# Substitutions in a minibinder against a Bacillaceae competence protein

The target was a competence protein from Bacillaceae.

Target sequence: MTIEKYYLINQHMMYMFGFHDRNGKVCTLVRQLDCAFIVDRSPMEILDDSLRCIGFNLKGAMDTSKIIMGNNMMCPVMINHIHSICVFPDKSHKHEDTIWFNPYHILRTQSLKRKTHIEFRNRRTLIIDSKLFSFNHKWKAAEQLSKITIENANNPISFIIEPPRKVRKRRSKIRK

Starting minibinder: QSLLMRLLTKSQESLIDRFELLFSLYLAFGDDEDAESFPISEEEYRRYLRAFGEYVDERRREQ

Predicted complex (target, then binder):
């Protein structure tokens, strides 16, 4: 078993969550379709690294998600619109216990008392401390963000850019 | 056979798979009033996290 120093989210990523090592450093367990491994980076760092490698960053991606989906602490994040990679958290990204999911790999969910039982397309399962309706709302939001973002990227008219404000001439304040 | 017992028996091959299972079960059930549905206490869970962190540190040095 090896500890990965860096990880960029790819289409095989199913979910990931943070934990503390012996020295209090936050590491991430990443579950992919056929394997799991430890990354010596926090979940938030992995998200930011994955976005920065294609010219974005986490703050920008989260701001975009809030604009499209509504302002909240549990918004999905579009990682890579070219490869259709989107992730969403089961709770606030500020919590250390947050699990990040790739909705593409989720097959179905069902209620288990006040929790959610998740079945993935590869038949792995996970039980999480979230009510079914709440989890499904976040799952649906992630799928909507992915759809909207990909459609916007494929429609050239959606990239009509206003002239830069920094080159706007100063207007005369008063004229007779 | 309960859902919990099936999950425990499925995670039997590697230390990472066992950590993943126990961590996920604790996140799902650790704060429940119904302690009967979760096989370990918060104290036992924290001991396991510490031991796993030590294991990760050792593996890091072996690279």
């Amino acid at each position: 078993m090896t500890i990965e120093k860096y990880y960029l989210i790819n289409q095989h990523m199913m979910y990931m969550f943070g934990f503390h090592d012996r020295n209090g450093k936050v590491c991430t367990l990443v579950r992919q379709l056929d394997c799991a491994f430890i990354v010596d980076r926090s979940p938030m760092e992995i998200l930011d690294d994955s976005l920065r490698c294609i010219g974005f960053n986490l703050k920008g991606a989260m701001d975009t998600s809030k604009i499209i989906m509504g302002n909240n602490m549990m918004c999905p994040v579009m990682i890579n619109h070219i490869h259709s990679i989107c992730v969403f958290p089961d709770k606030s990204h500020k919590h250390e216990d947050t699990i990040w999911f790739n909705p593409y790999h989720i097959l179905r969910t069902q209620s288990l008392k006040r929790k959610t039982h998740i079945e993935f397309r590869n038949r792995r399962t996970l039980i999480i401390d979230s009510k079914l309706f709440s989890f499904n709302h976040k799952w649906k939001a992630a799928e909507q963000l992915s759809k909207i973002t990909i459609e916007n990227a494929n429609n050239p008219i959606s990239f009509i850019i206003e002239p830069p404000r920094k080159v706007r001439k100063r207007r005369s304040k008063i004229r007779k | 056979q309960s859902l919990l017992m099936r999950l425990l028996t499925k995670s039997q091959e590697s230390l990472i798979d066992r950590f993943e299972l126990l961590f996920s079960l604790y996140l799902a059930f650790g704060d429940d009033e119904d302690a009967e549905s979760f096989p370990i206490s918060e104290e036992e869970y924290r001991r396991y996290l510490r031991a796993f962190g030590e294991y990760v540190d050792e593996r890091r040095r072996e690279q």

All structures and binding effects described here were predicted by computation, and none was measured.

## 1. R60Y

R60Y, in the binder's third helix, lowered predicted affinity. Neither the starting design nor this mutant could be placed reliably on the target, so no contact explained the difference. The starting design remained the current lead.

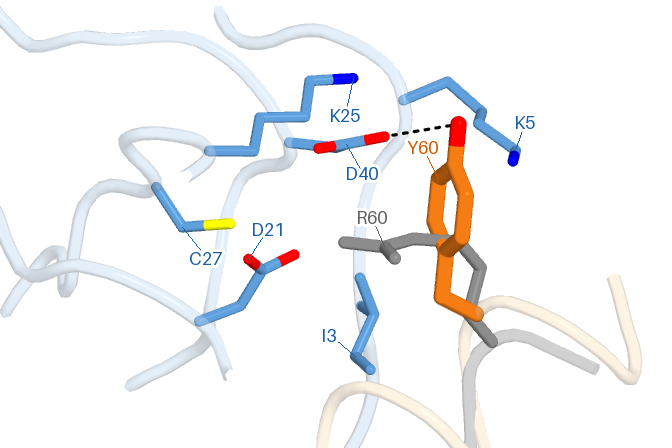
R60Y near target Asp21 and Asp40, with the old side chain in gray, the new one in orange and target residues in blue. These views use one predicted model apiece and draw its polar contacts as dashes; only those that persist from model to model count as bonds in the text.

## 2. E20L

E20L, in the second helix, was predicted to be deleterious. It replaced a carboxylate with a hydrophobic side chain, but the binding mode remained uncertain and offered no structural explanation. The substitution was dropped.

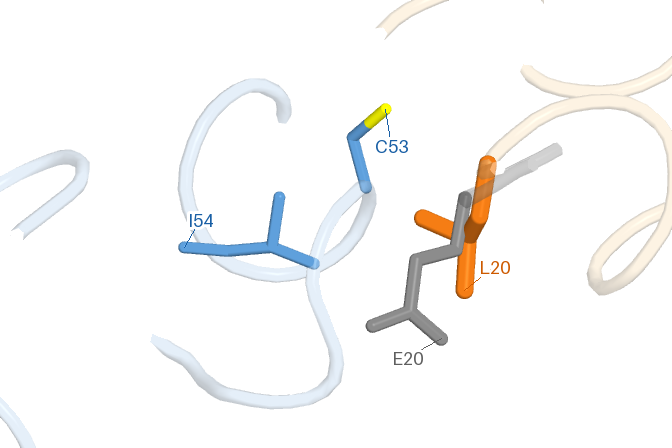
E20L near target Cys53 and Ile54, with the old binder overlaid on the new pose.

## 3. F23Y

Predicted affinity increased greatly with F23Y in the second helix, and this mutant became the current lead. A defined pose emerged, with binder Tyr23 against Phe17 and Phe19 on a target strand. Aromatic packing suits this surface, although phenylalanine also offers a ring, and the contacts did not reveal why the added hydroxyl mattered.

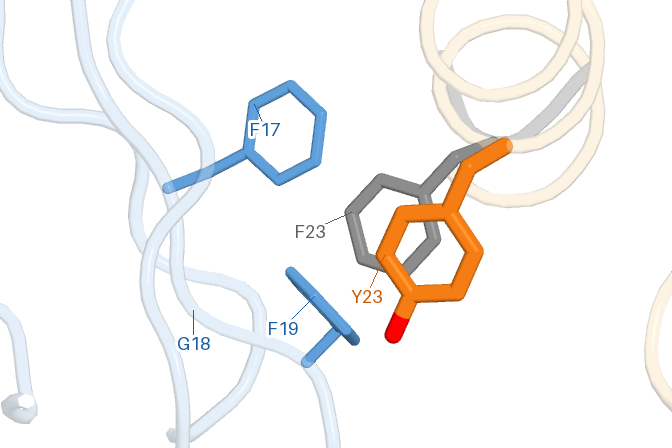
F23Y beside target Phe17, Gly18 and Phe19.

## 4. F38Y

F38Y reduced predicted binding and was not kept. Neither ring made lasting contact with the target from this binder loop position. Binder Glu20 gained packing against target Phe17, but the contacts left the decline unexplained.

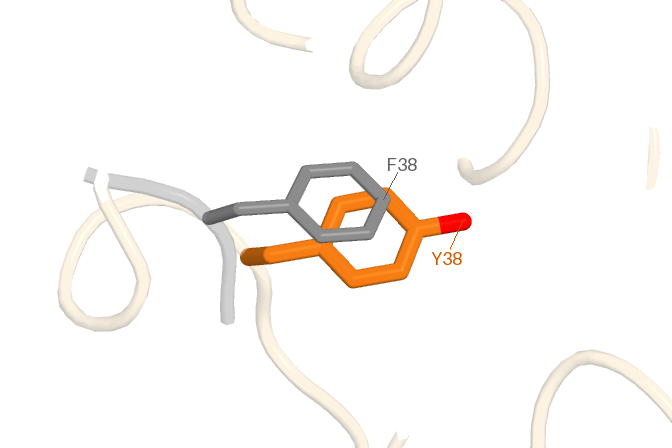
F38Y, with no target residue near enough to be drawn.

## 5. E54D

E54D, in the third helix, was predicted to be neutral and was not retained. Binder Glu54 had only grazed target Arg22, whereas Asp54 formed a salt bridge with it. Any benefit may have been offset elsewhere, as binder Asp31 approached the like-charged target Asp129 and binder Gln63 lost its packing on target Thr2.

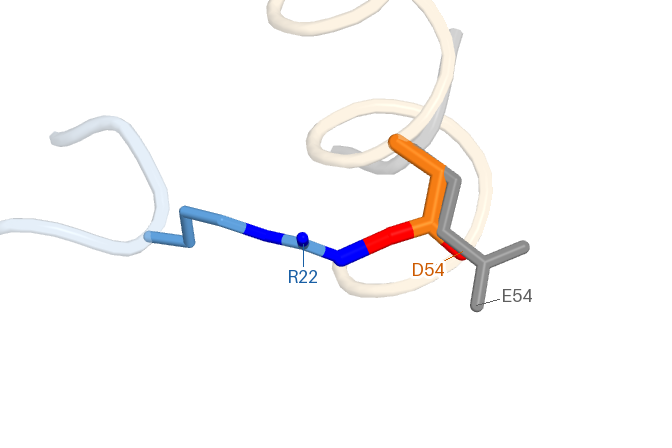
E54D beside target Arg22.

## 6. F19L

Predicted affinity was far lower with F19L, which was discarded. Binder Phe19, in the second helix, had packed against target Phe19 and Leu29, and with leucine the complex no longer had a reliable pose. Leucine is also hydrophobic, so the size or flat shape of the ring probably mattered.

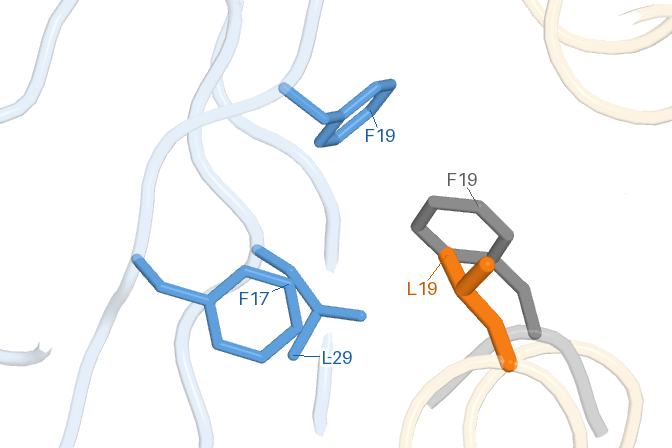
F19L beside target Phe17, Phe19 and Leu29.

## 7. G53L

G53L improved predicted binding and joined F23Y in the current lead. Binder Gly53, in the third helix, had scarcely reached target Arg22, while Leu53 packed against target Phe19, Asp21 and Arg22. Leucine plausibly filled empty space, and it also favors helices more than glycine does.

Elsewhere, binder Asp34 gained a salt bridge to target Lys113, and binder Arg59 a hydrogen bond to the target Met1 backbone. Binder Ile16 lost contact with target Phe37.

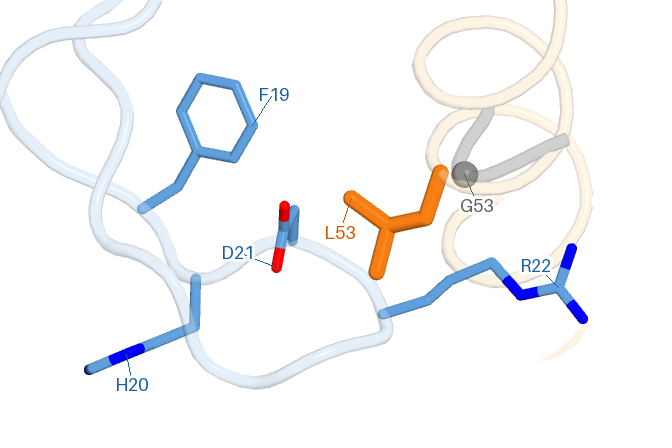
G53L beside target Phe19, His20, Asp21 and Arg22.

## 8. D57E

Predicted binding was essentially unchanged by D57E, and the current lead stood. Binder Asp57, in the third helix, had formed a salt bridge with target Arg22. The longer Glu57 packed against that arginine instead and remained near the like-charged target Asp21. Binder Ile16 gained contact with target Leu29, while binder Asp34 lost its bridge to target Lys113.

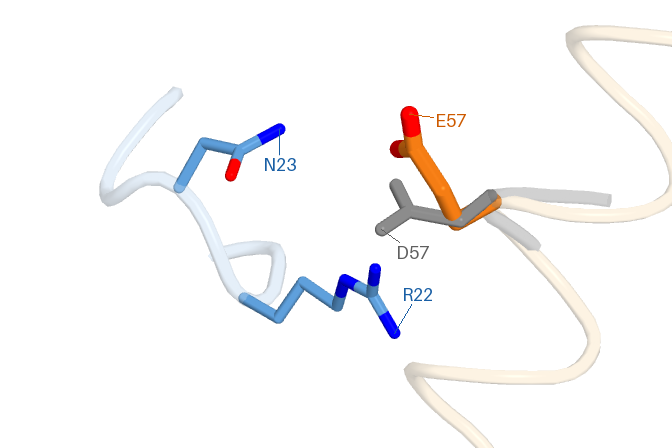
D57E beside target Arg22 and Asn23.

## 9. Q12N/L27R/R60Q

Together, Q12N/L27R/R60Q were predicted to be neutral, and the mutant was set aside. Binder position 12, in a loop, had no persistent target contact with either residue. In the second helix, Arg27 kept the packing of Leu27 on target Asp97 and added a salt bridge and a hydrogen bond to that residue's backbone. Gln60 replaced the salt bridges from Arg60 to target Asp21 and Asp40 with hydrogen bonds. The effects could have cancelled, or each could have been small.

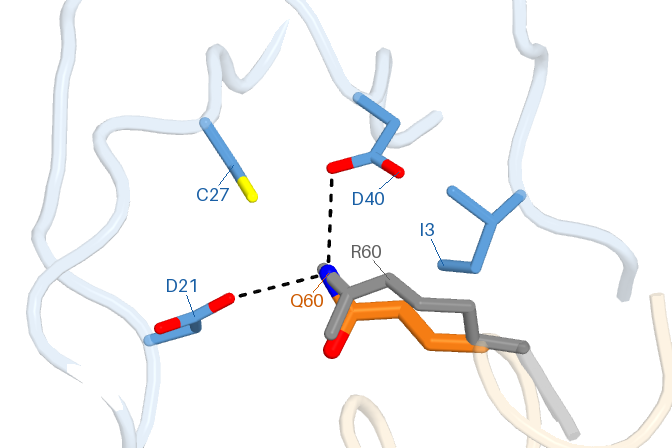
R60Q beside target Ile3, Asp21, Cys27 and Asp40.

## 10. Q12N

Q12N alone left predicted affinity about the same and was not adopted. Shortening this amide side chain created no target contact, consistent with a position outside the interface. The bridge from binder Asp34 to target Lys113 disappeared again, suggesting that it contributed little.

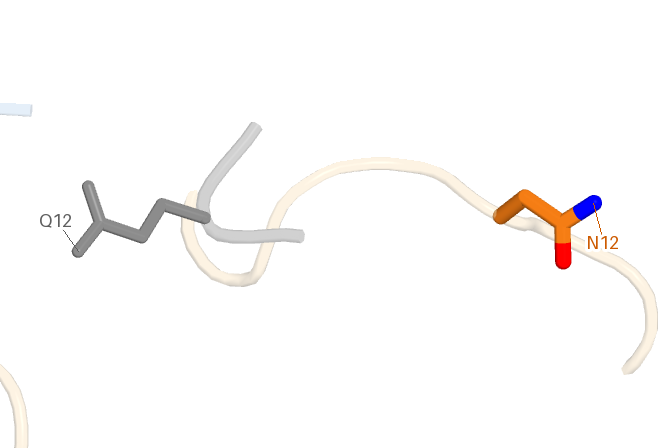
Q12N, with the old binder overlaid on the new pose and no target residue near enough to be drawn.

## 11. F19K

F19K was predicted to diminish binding sharply and was rejected. The packing of binder Phe19 on target Phe19 and Leu29 was lost, along with any well-defined pose. A flexible, charged lysine was probably a poor match for a nonpolar patch that offered no compensation for shedding water.

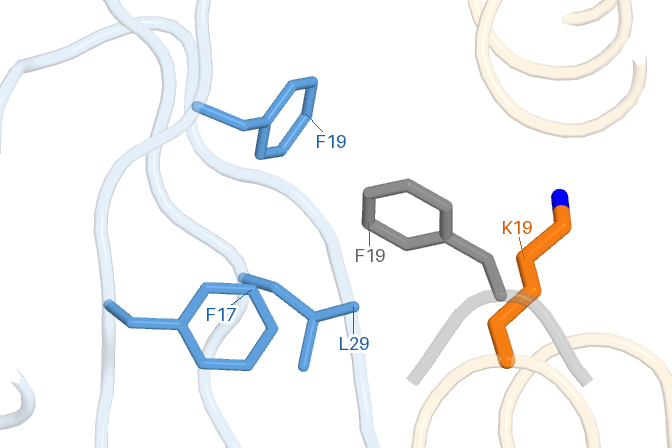
F19K beside target Phe17, Phe19 and Leu29.

## 12. F19L

With Leu53 now present, F19L again caused a large decrease in predicted affinity, and Phe19 was kept. Binder Leu19 made no stable contact in place of the ring's packing on target Phe19 and Leu29. Binder Asp17 formed a salt bridge with target Arg124, and binder Ser24 a hydrogen bond to the target Ile127 backbone. These new partners suggested that the helix had shifted without its aromatic anchor.

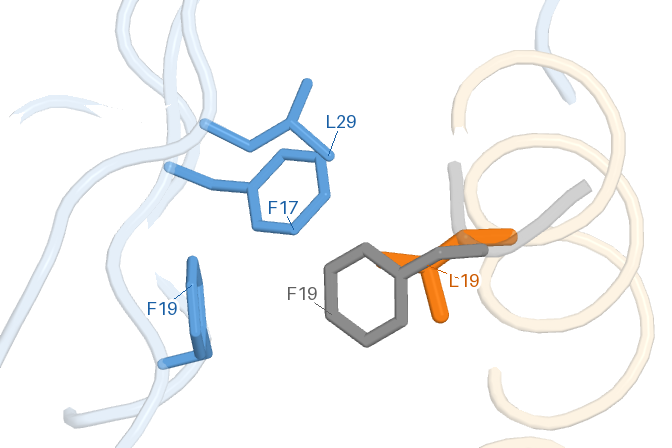
F19L beside target Phe17, Phe19 and Leu29.

## 13. Y55W

Y55W, in the third helix, was predicted to boost binding and was added to the current lead. Binder Tyr55 had only brushed target Met1, whereas Trp55 packed against target Ile3. Binder Ile16 also gained packing on target Leu29, Phe37 and Ile38, although binder Asp34 lost its bridge to target Lys113. The larger ring may have helped both directly and by settling the neighboring helix against the target.

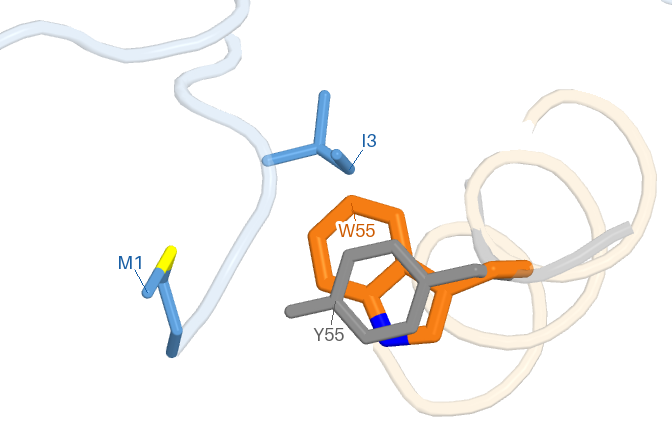
Y55W beside target Met1 and Ile3.

## 14. I16V

I16V, in the second helix, had no clear effect on predicted affinity, so isoleucine stayed. Binder Val16 preserved packing on target Ala36, Phe37 and Ile38 but no longer reached Met1 or Leu29. Binder Glu20 also lost its packing on target Tyr15. The smaller branched side chain apparently covered enough of this hydrophobic patch.

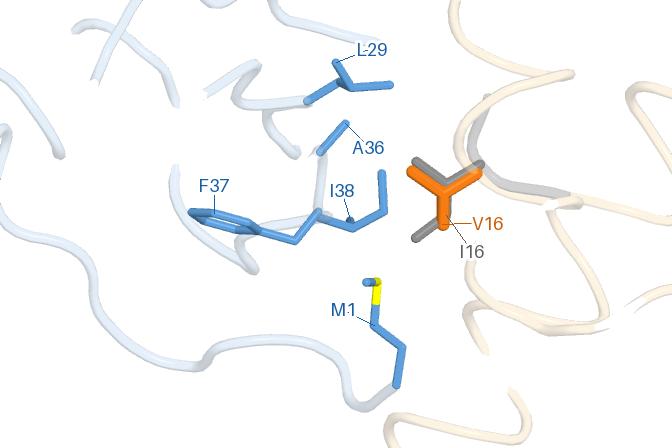
I16V beside target Met1, Leu29, Ala36, Phe37 and Ile38.

## 15. L27R/D32T/V56L

Predicted affinity was higher with L27R/D32T/V56L, and all three substitutions entered the current lead. Binder Arg27 added a salt bridge to the existing packing on target Asp97. In a binder loop, Thr32 hydrogen-bonded to target Lys115 in place of the Asp32 salt bridge, while binder Asp34 paired with that lysine and binder Glu33 with target Arg114.

In the third helix, Val56 had made only marginal contact with target Ile3, but Leu56 packed against target Ile3, Phe19 and Ile38. Binder Gln63 lost contact with target Thr2 and Ile3. Fuller hydrophobic packing and rearranged loop charges were both plausible causes, and this mutant could not separate them.

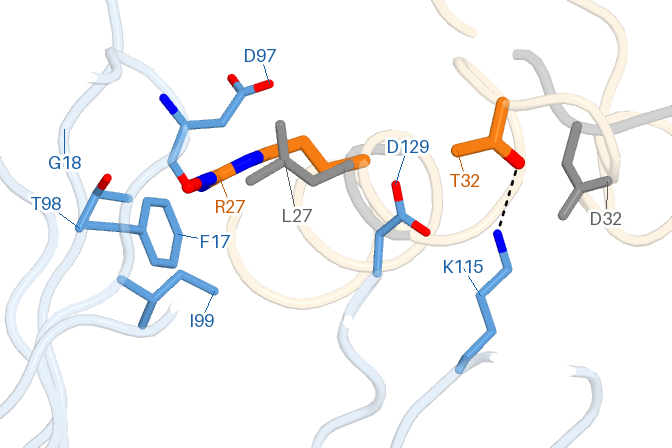
L27R/D32T near target Phe17, Asp97, Lys115 and Asp129.

## 16. I16V

In the updated lead, I16V was again predicted to be neutral and was not kept. Binder Val16 lost target Leu29 but retained Ala36, Phe37 and Ile38. The salt bridge between binder Glu33 and target Arg114 also disappeared, so neither lost contact seemed essential.

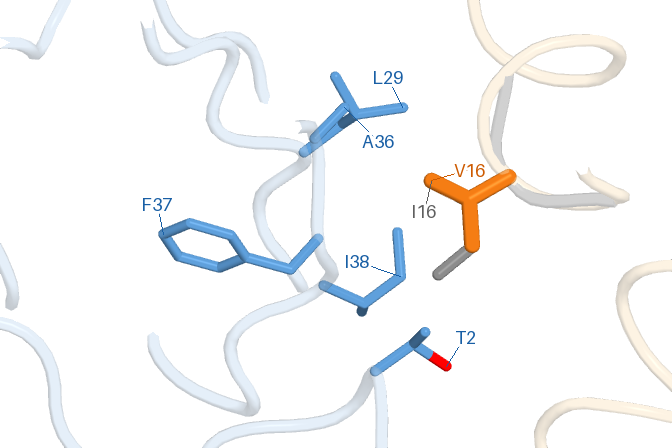
I16V beside target Leu29, Ala36, Phe37 and Ile38.

## 17. R60Q

R60Q alone left predicted binding effectively unchanged, and arginine was retained. Binder Arg60 had packed on target Asp21 and formed salt bridges with Asp21 and Asp40, while Gln60 only hydrogen-bonded to Asp40. Binder Leu53 lost contact with target Arg22, but binder Asp57 was no longer close to target Asp21. Relief of that repulsion may have offset the losses, or the bridges may have contributed little.

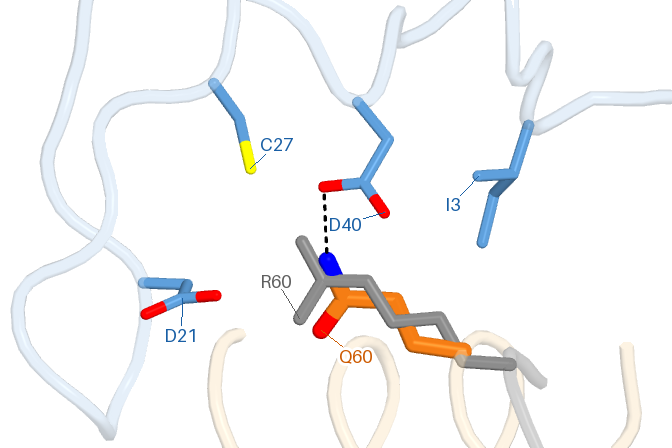
R60Q beside target Ile3, Asp21, Cys27 and Asp40.

## 18. R27L

The reversion R27L was predicted to be neutral, leaving the current lead in place. Binder Leu27 still packed on target Asp97 without the salt bridge, and binder Asp31 came near that same acidic residue. Arg27 therefore appeared dispensable, and the gain in mutant 15 probably came from D32T, V56L or both.

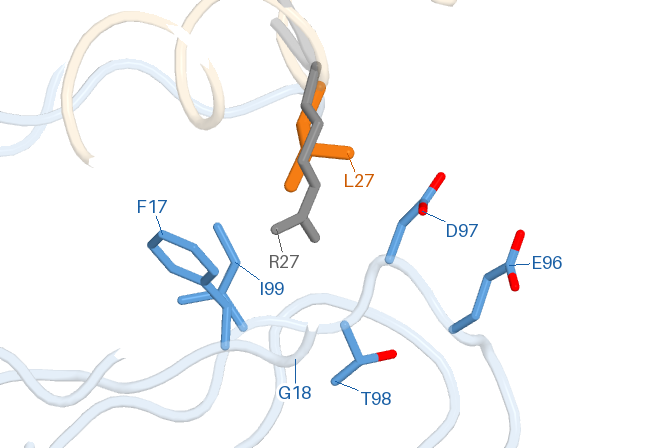
R27L beside target Phe17, Gly18, Glu96 and Asp97.

## The best design and what the predictions favor

The best design carried F23Y/L27R/D32T/G53L/Y55W/V56L. Its predicted affinity was far higher than that of the starting design, and its interface was modelled with confidence.

Final sequence: QSLLMRLLTKSQESLIDRFELLYSLYRAFGDTEDAESFPISEEEYRRYLRAFLEWLDERRREQ

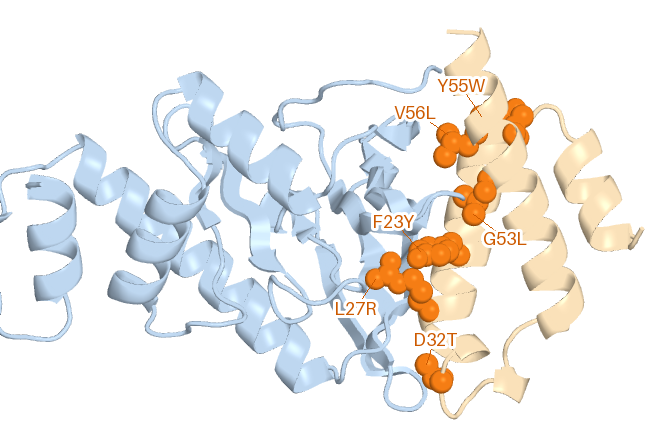
The whole final complex, with the target in pale blue, the binder in pale orange and side chains that differ from the start as orange spheres.

The predictions favored hydrophobic coverage of the target strands bearing Phe17, Phe19, Leu29 and Ala36 to Ile38. The binder's second helix supplied phenylalanine at position 19, tyrosine at 23 and a branched hydrophobic residue at 16, where isoleucine and valine served about equally. Its third helix surrounded target Phe19 with Phe52, Leu53 and Leu56. Leucine was preferred to glycine at 53, while leucine at 56 was tested only in combination. Tryptophan was preferred to tyrosine at 55, although its contact with target Ile3 did not persist in the final model.

Around this core, binder Ala28 and Phe29 packed on target Ile127. Binder Asp17 and Glu20 paired with target Arg31, binder Asp57 with target Arg22, and the binder loop from Thr32 to Ser37 made polar contacts with target Lys113, Arg114 and Lys115. Charge pairing appeared more forgiving than the aromatic core, since single substitutions that added or removed salt bridges at binder positions 27, 54, 57 and 60 left predicted affinity about the same.

Above all, the predictions argued against replacing binder Phe19 with leucine or lysine. Tyrosine at 38 was also disfavored, as were leucine at 20 and tyrosine at 60, although the last two were tested only before a reliable pose had emerged.